The binder covered a mostly helical face of a bacterial winged helix-turn-helix transcriptional regulator. That surface was rich in leucine, isoleucine and aromatic side chains, with charged residues scattered among them, and ran out to a loop near the C-terminus. All structures and binding outcomes here were computed, and none was measured.

Target sequence: MAYVTEKLAALADPTRLAVFERVAKRPAAVHEIALDFPVSRPAISQHLRVLKDAQLVLDEAVGAQRIYRVDPSGIEEIRSYFDRFWGDALASFKTFIETNPSLNPKDRNAKDRRPPRRAKDNRRKR

Starting minibinder: DVEDEIDKIDINDPDSLLKLFKIAERLYRSARASGNSDIQTELYLIKIRMYLMRAIAVYANGGSDEEFRRRLRRLIRTMRSYIRYLRAKRRRR

Here is the predicted structure of the unmutated complex.
Amino acid sequence: MAYVTEKLAALADPTRLAVFERVAKRPAAVHEIALDFPVSRPAISQHLRVLKDAQLVLDEAVGAQRIYRVDPSGIEEIRSYFDRFWGDALASFKTFIETNPSLNPKDRNAKDRRPPRRAKDNRRKR
Amino acid sequence: DVEDEIDKIDINDPDSLLKLFKIAERLYRSARASGNSDIQTELYLIKIRMYLMRAIAVYANGGSDEEFRRRLRRLIRTMRSYIRYLRAKRRRR
């Protein structure tokens, strides 16, 4: 069984998240999903495999097609995870933002007498 | 009207992230109070939480202003889509 962190990691890729959203609107075969994306059908199949391995989608053979649909238990696991930590985690972030205005991009530029720089961000910090 | 609040957000405003944070909190509380539990609603709430956390991460790590605005635009679009979905769902019921 995939842990909730694996489910969130699977949704971190913007294209894979969009594929997941398309499946959530209504069940679909790979070729139907591929109509909405500028990527190949094999790429769509790979995204769906990652989502299935994370237990976010289910697939079923219907005639000659394989139909994907969202796995409601995966959605509920993610929702429950956020609900357990949402209040405390976001309250902490809200307090941090309100007490550290120097981290605001505009305020950072105003306080830093140097010319603005394009920093390489490290998105792993949370 | 929550959609009007979102439409008034100026992403160049230094307070934009905090304003969106507060709106997201209200959306979550409203969804729990209403008992809405369909998959599309839950997906919207997950997306909003994920995109908010990504915007916070860019803010905290000193990412470029352009990247920060891209994250805010995506968050705003998602929140607006959620509100429109809720209105359409209510009319269909």

In the starting design, the binder's third helix supplied most of the interface. Its Ile46, Met50, Leu52 and Ile56 rested on hydrophobic target residues including Ile75, Phe82, Trp86 and Phe93, while its Lys47 and Arg49 formed salt bridges with the target's Glu21 and Asp83. Each variant was made from, and compared with, the best design so far, called the template. All substitutions were in the binder.

With I39D, predicted affinity fell sharply. Binder Ile39, in the third helix, had packed against the target's Val70, and the variant could not be docked with confidence. A carboxylate is probably a costly neighbor for a valine, which offers it no polar partner.

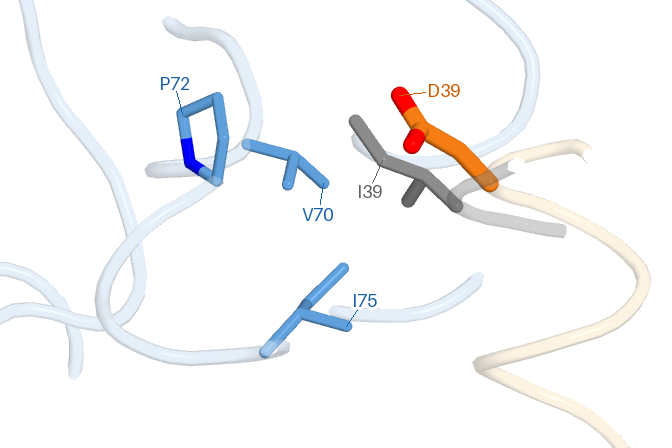
I39D near the target's Val70, Pro72 and Ile75, with the old side chain gray, the new one orange and target residues blue. In every panel, a dashed line is a polar contact in that particular model; the discussion ignores those that don't recur across predictions.

Y51H made a poorer predicted binder. The tyrosine, also in the third helix, had only grazed the target's Leu17, and the histidine variant had no reliable placement. So light a contact does little to explain the loss.

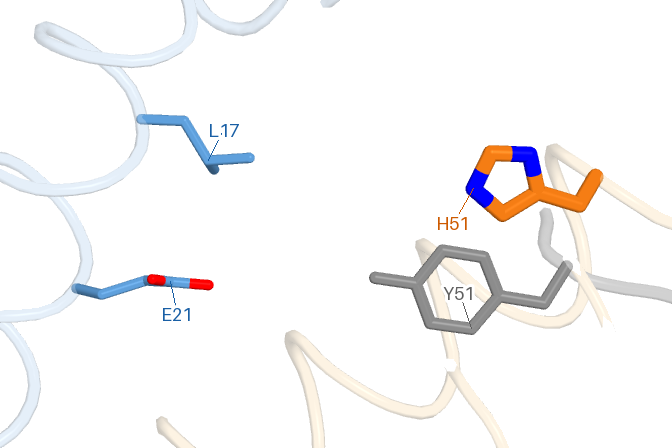
Y51H beside the target's Leu17 and Glu21.

Computed binding went up with P14R, L18V and A60M. In the binder's second helix, Arg14 kept the proline's backbone hydrogen bond to target Asn104, added one to the backbone of Leu103 and lay against Pro105, despite the like charge of target Arg108 nearby. Binder Val18 packed on the target's Phe93 and Lys94, where leucine had only brushed Lys94. Binder Met60 reached target Phe93 and Phe96, whereas alanine had made no lasting contact. The binder's Asp13 also engaged target Asn104 and Lys106. Fuller coverage of the aromatic patch and loop plausibly helped, though the credit could not be divided. This variant became the template.

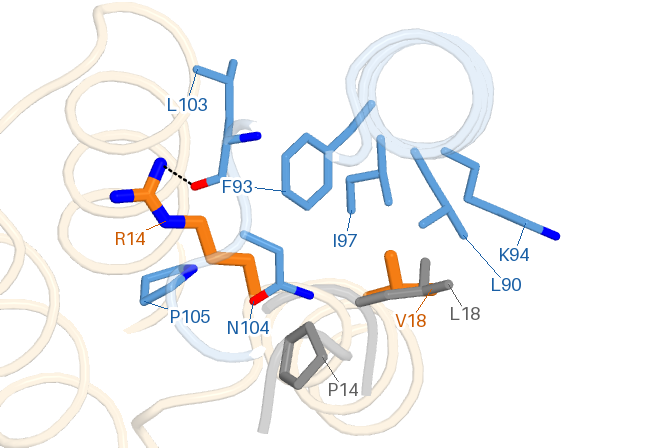
P14R and L18V near the target's Phe93, Lys94 and Leu103 to Pro105, with the old binder laid onto the new pose.

When I39V, R49F and D65N were combined, predicted affinity fell. Binder Val39 lost the target's Val70 and just skimmed Ala24. Binder Phe49 nestled among target Tyr81, Phe82, Phe85 and Trp86 but gave up the salt bridge to Asp83. In the fourth helix, binder Asn65 lost the aspartate's contacts with target Pro105 and Arg108. The extra aromatic packing apparently did not cover these losses.

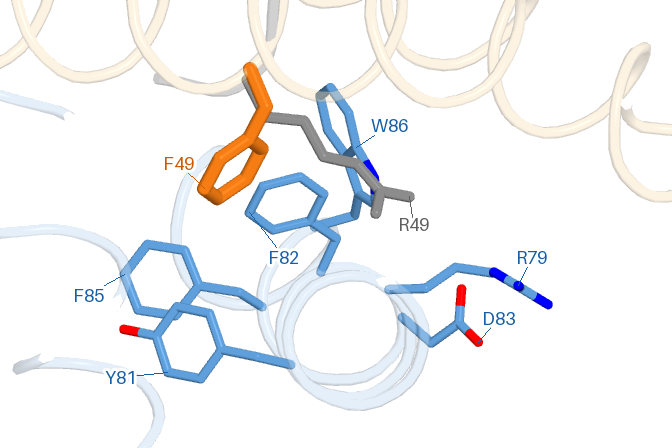
R49F among the target's Tyr81, Phe82, Asp83, Phe85 and Trp86.

R14L, E42M and M60W gave a far poorer predicted binder, with no trustworthy model of the complex. Leucine lacks the side-chain donors that binder Arg14 offered the target loop, and methionine could not keep binder Glu42's salt bridge to target Arg79. Tryptophan may also have been too bulky against the target's Phe93 and Phe96.

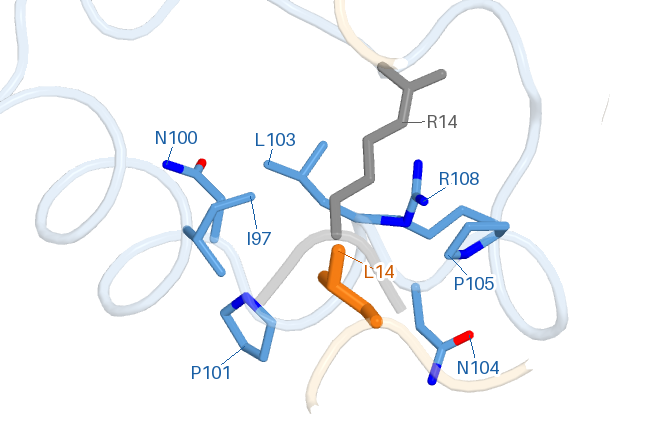
R14L beside the target's Leu103, Asn104, Pro105 and Arg108.

Computed binding went down with L43M, Y59I and D65E, and the binder shifted on the target. Its Met43 stayed on target Phe20 and Ala24, exchanging Ile75 for Glu21. Binder Tyr59 had spanned the target's Phe93, Phe96, Ile97 and Leu103, but isoleucine reached only Phe96. Binder Glu65 hydrogen-bonded to target Ser102 instead of pairing with Arg108. Losing the broad tyrosine ring was a likely contributor.

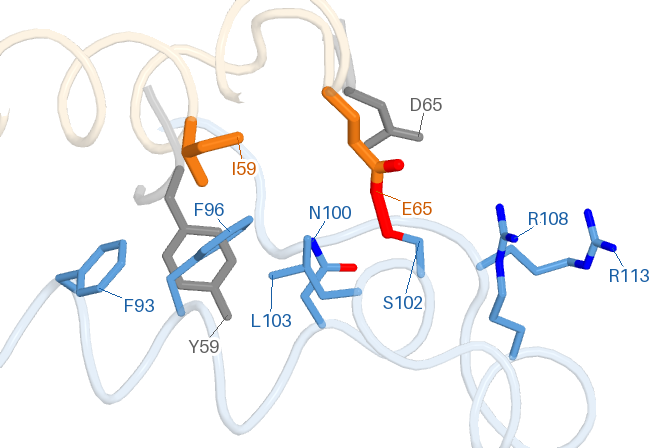
Y59I and D65E near the target's Phe93, Phe96, Ser102, Leu103 and Arg108.

I39D, tried on the current template, again sent predicted affinity steeply down. This time a model showed the aspartate off the target's Val70 and barely reaching Ala24, while binder Glu42 and Tyr59 lost their packing on target Ile75 and Leu103. The site seemed to need a nonpolar side chain.

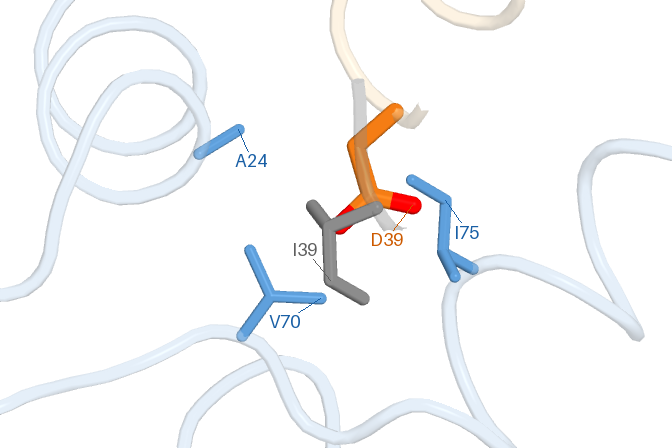
I39D near the target's Ala24, Val70 and Ile75.

For Y59K, computed binding went down. Of the tyrosine's hydrophobic partners on the target, lysine kept only Phe93, and binder Asp13 let go of the target loop. A thin, charged chain presumably could not cover this patch as a ring did.

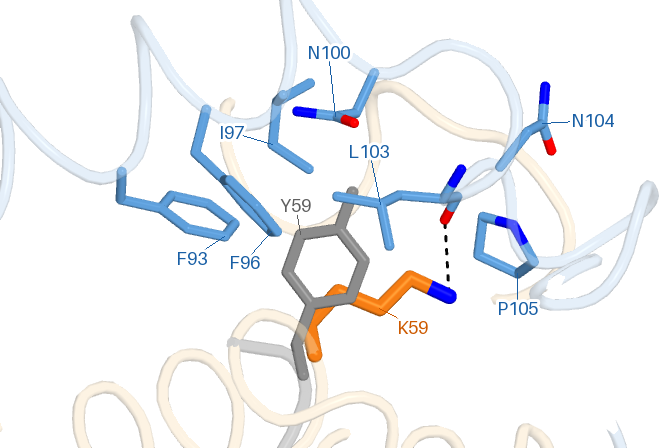
Y59K near the target's Phe93, Phe96, Ile97 and Leu103.

Predicted affinity fell a long way with R32H and M60N. In the second helix, binder Arg32 had formed a salt bridge with target Asp83, and histidine instead leaned on target Arg79. Binder Asn60 made no stable contact where methionine had met the target's Phe93 and Phe96, probably because a short amide suits aromatic rings poorly. The binder also moved on the target.

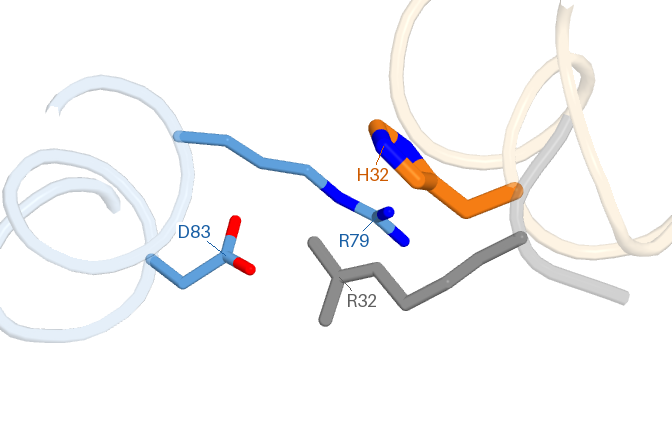
R32H beside the target's Arg79 and Asp83.

K22E, Y28R and D65E left computed binding about unchanged. Binder Glu22 turned a like-charge encounter with target Lys94 into a salt bridge, binder Arg28 paired with target Asp83, and binder Glu65 kept the bridge to target Arg108 while leaving Pro105. Exposed ion pairs often gain little over contact with water, which may be why these brought no net benefit. The template was retained.

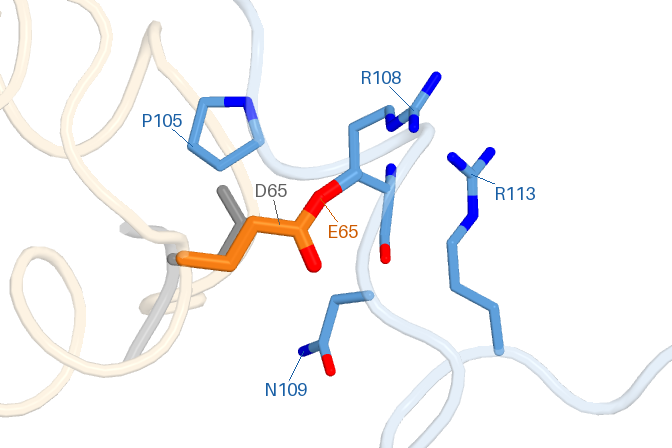
D65E near the target's Pro105, Arg108 and Arg113.

Q40E made a better predicted binder. Neither glutamine nor glutamate at this third-helix position touched the target consistently, so the contacts did not account for the gain. The substitution was carried forward in the new template.

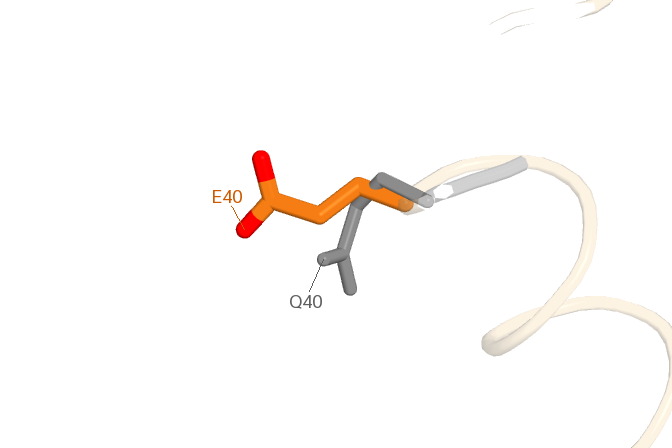
Q40E, with no target residue close enough to be drawn.

With L17Q, R32E and R49W, computed binding went down heavily and the binder settled differently. Its Gln17 lost the leucine's contact with target Phe93. Its Glu32 sat near the like-charged target Asp83, although the arginine in this template had itself been near target Arg79. Binder Trp49, like the earlier phenylalanine, joined the target's aromatic cluster at the cost of the Asp83 salt bridge. Leaving that aspartate with a negative neighbor in place of a positive partner may have hurt.

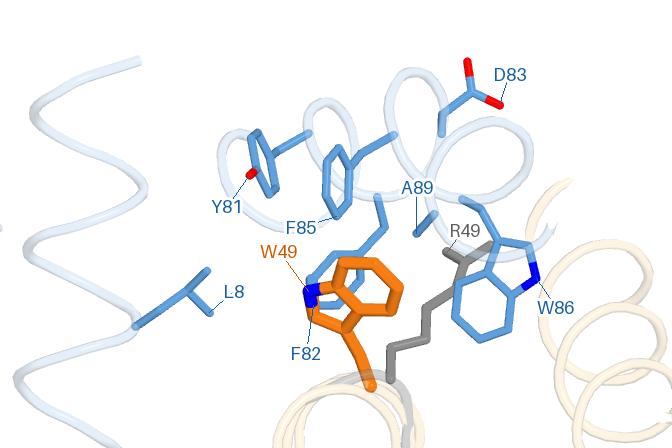
R49W among the target's Tyr81, Phe82, Asp83, Phe85 and Trp86.

I56S produced a much poorer predicted binder. Serine, in the third helix, still touched the target's Phe93, but the binder shifted and its Asn12 and Asp13 lost their hold on the target loop. The bulk of isoleucine probably seated the helix on the ring in a way a small polar group could not.

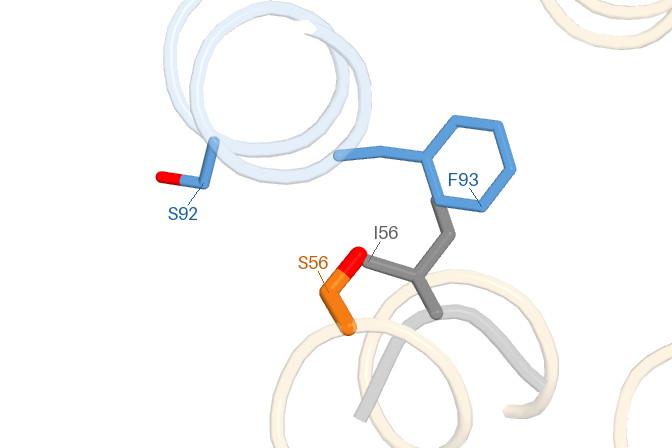
I56S beside the target's Ser92 and Phe93.

Predicted affinity fell markedly for N12Q and L43N, and no dependable complex emerged. Binder Asn12, in a loop, had bonded to target Lys106 through the backbone, which glutamine could in principle also do. Binder Leu43 had packed on the target's Phe20 and Glu21, so a polar amide there was the likelier cause, though it was not tested alone.

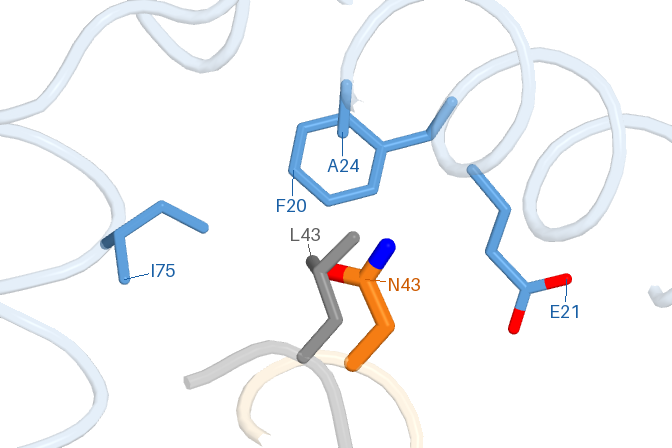
L43N near the target's Phe20, Glu21, Ala24 and Ile75.

F21L, Y51I and M60K made a poorer predicted binder that sat in an altered position. Binder Phe21 had lain on the target's Trp86, Ala89 and Leu90, whereas leucine moved over to Phe93, Lys94 and Ile97. Binder Ile51 and Lys60 found no regular partners, leaving the methionine's contacts with target Phe93 and Phe96 unreplaced. Thinner packing on the target's aromatic residues could explain the decline.

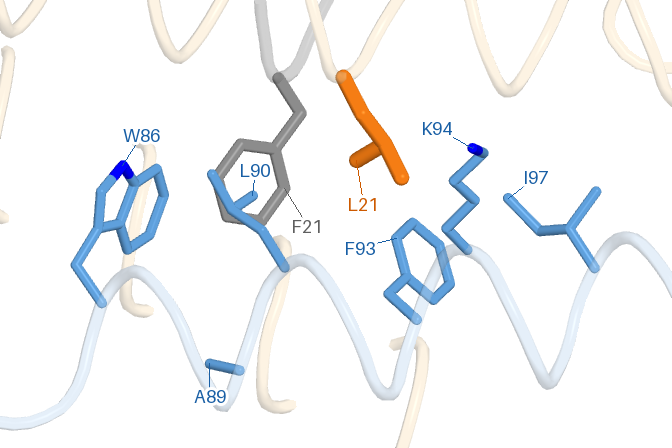
F21L near the target's Trp86, Ala89, Leu90, Phe93, Lys94 and Ile97.

Computed binding went far down with R14D and E42Y, and the complex could not be modelled confidently. Aspartate might have suited the nearby target Arg108, but it could not donate a side-chain hydrogen bond to the backbone of Leu103. Tyrosine removed binder Glu42's pairing with target Arg79. The same positions had changed together in an earlier variant, so their effects remained entangled.

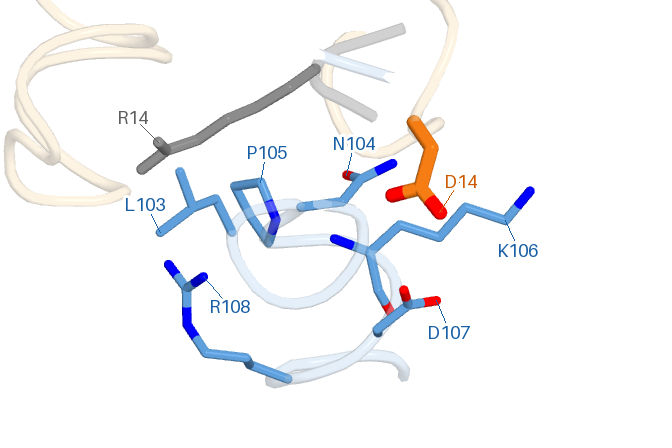
R14D near target residues Leu103 to Arg108, with the variant laid onto the earlier design's pose.

With L43V and M53L, predicted affinity rose. Binder Val43 stayed on the target's Phe20 and traded Glu21 for Ala24, while binder Leu53 kept target Trp86 and traded Ala89 for Phe82. Binder Ile39 packed on target Val70 and binder Glu40 met target Lys25, although the salt bridge from binder Glu42 to target Arg79 disappeared. The more compact side chains may have let the third helix sit more snugly. Both substitutions were kept.

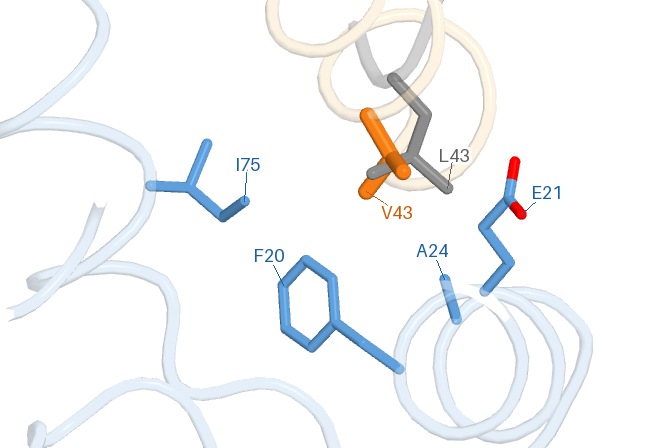
L43V near the target's Phe20, Glu21, Ala24 and Ile75.

That variant was the best overall. Carrying P14R, L18V, Q40E, L43V, M53L and A60M, it was a far better predicted binder than the start, with a confidently modelled interface.

Final minibinder: DVEDEIDKIDINDRDSLVKLFKIAERLYRSARASGNSDIETEVYLIKIRMYLLRAIAVYMNGGSDEEFRRRLRRLIRTMRSYIRYLRAKRRRR

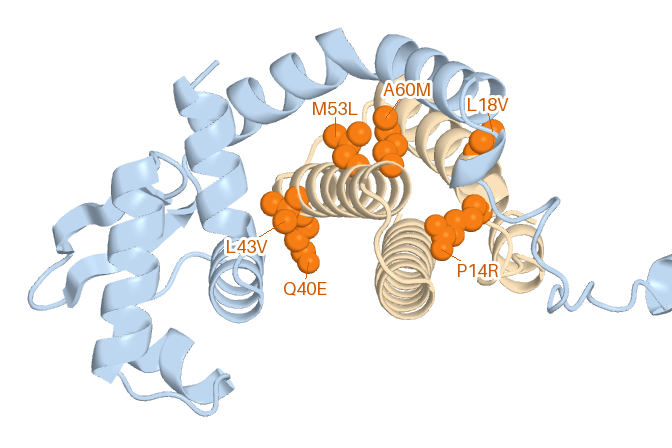
The whole final complex, with the target pale blue, the binder pale orange and side chains that differ from the start as orange spheres.

The predictions favored a continuous hydrophobic face on the binder. At one end, that meant Ile39 against the target's Val70 and a compact Val43 against its Phe20 and Ala24. In the middle, binder Phe21, Ile46, Met50, Leu52 and Leu53 covered the surface around target Ile78, Phe82 and Trp86. At the other end, the patch around target Phe93 and Phe96 favored a bulky aliphatic residue at binder position 56, a ring at 59 and, on less direct evidence, methionine at 60.

The best model also kept binder Lys47 and Arg49 paired with target Glu21 and Asp83, and binder Arg14 against target Pro105. Glutamate at binder position 40 and tyrosine at 51 were preferred for reasons the contacts left unclear. The clearest things to avoid were charged or small polar side chains at binder positions 39, 56 and 59. Variants that also put polar residues at 43 or 60, or an aromatic ring at 49, fared worse too, though those substitutions were never isolated, and extra surface salt bridges brought no predicted gain.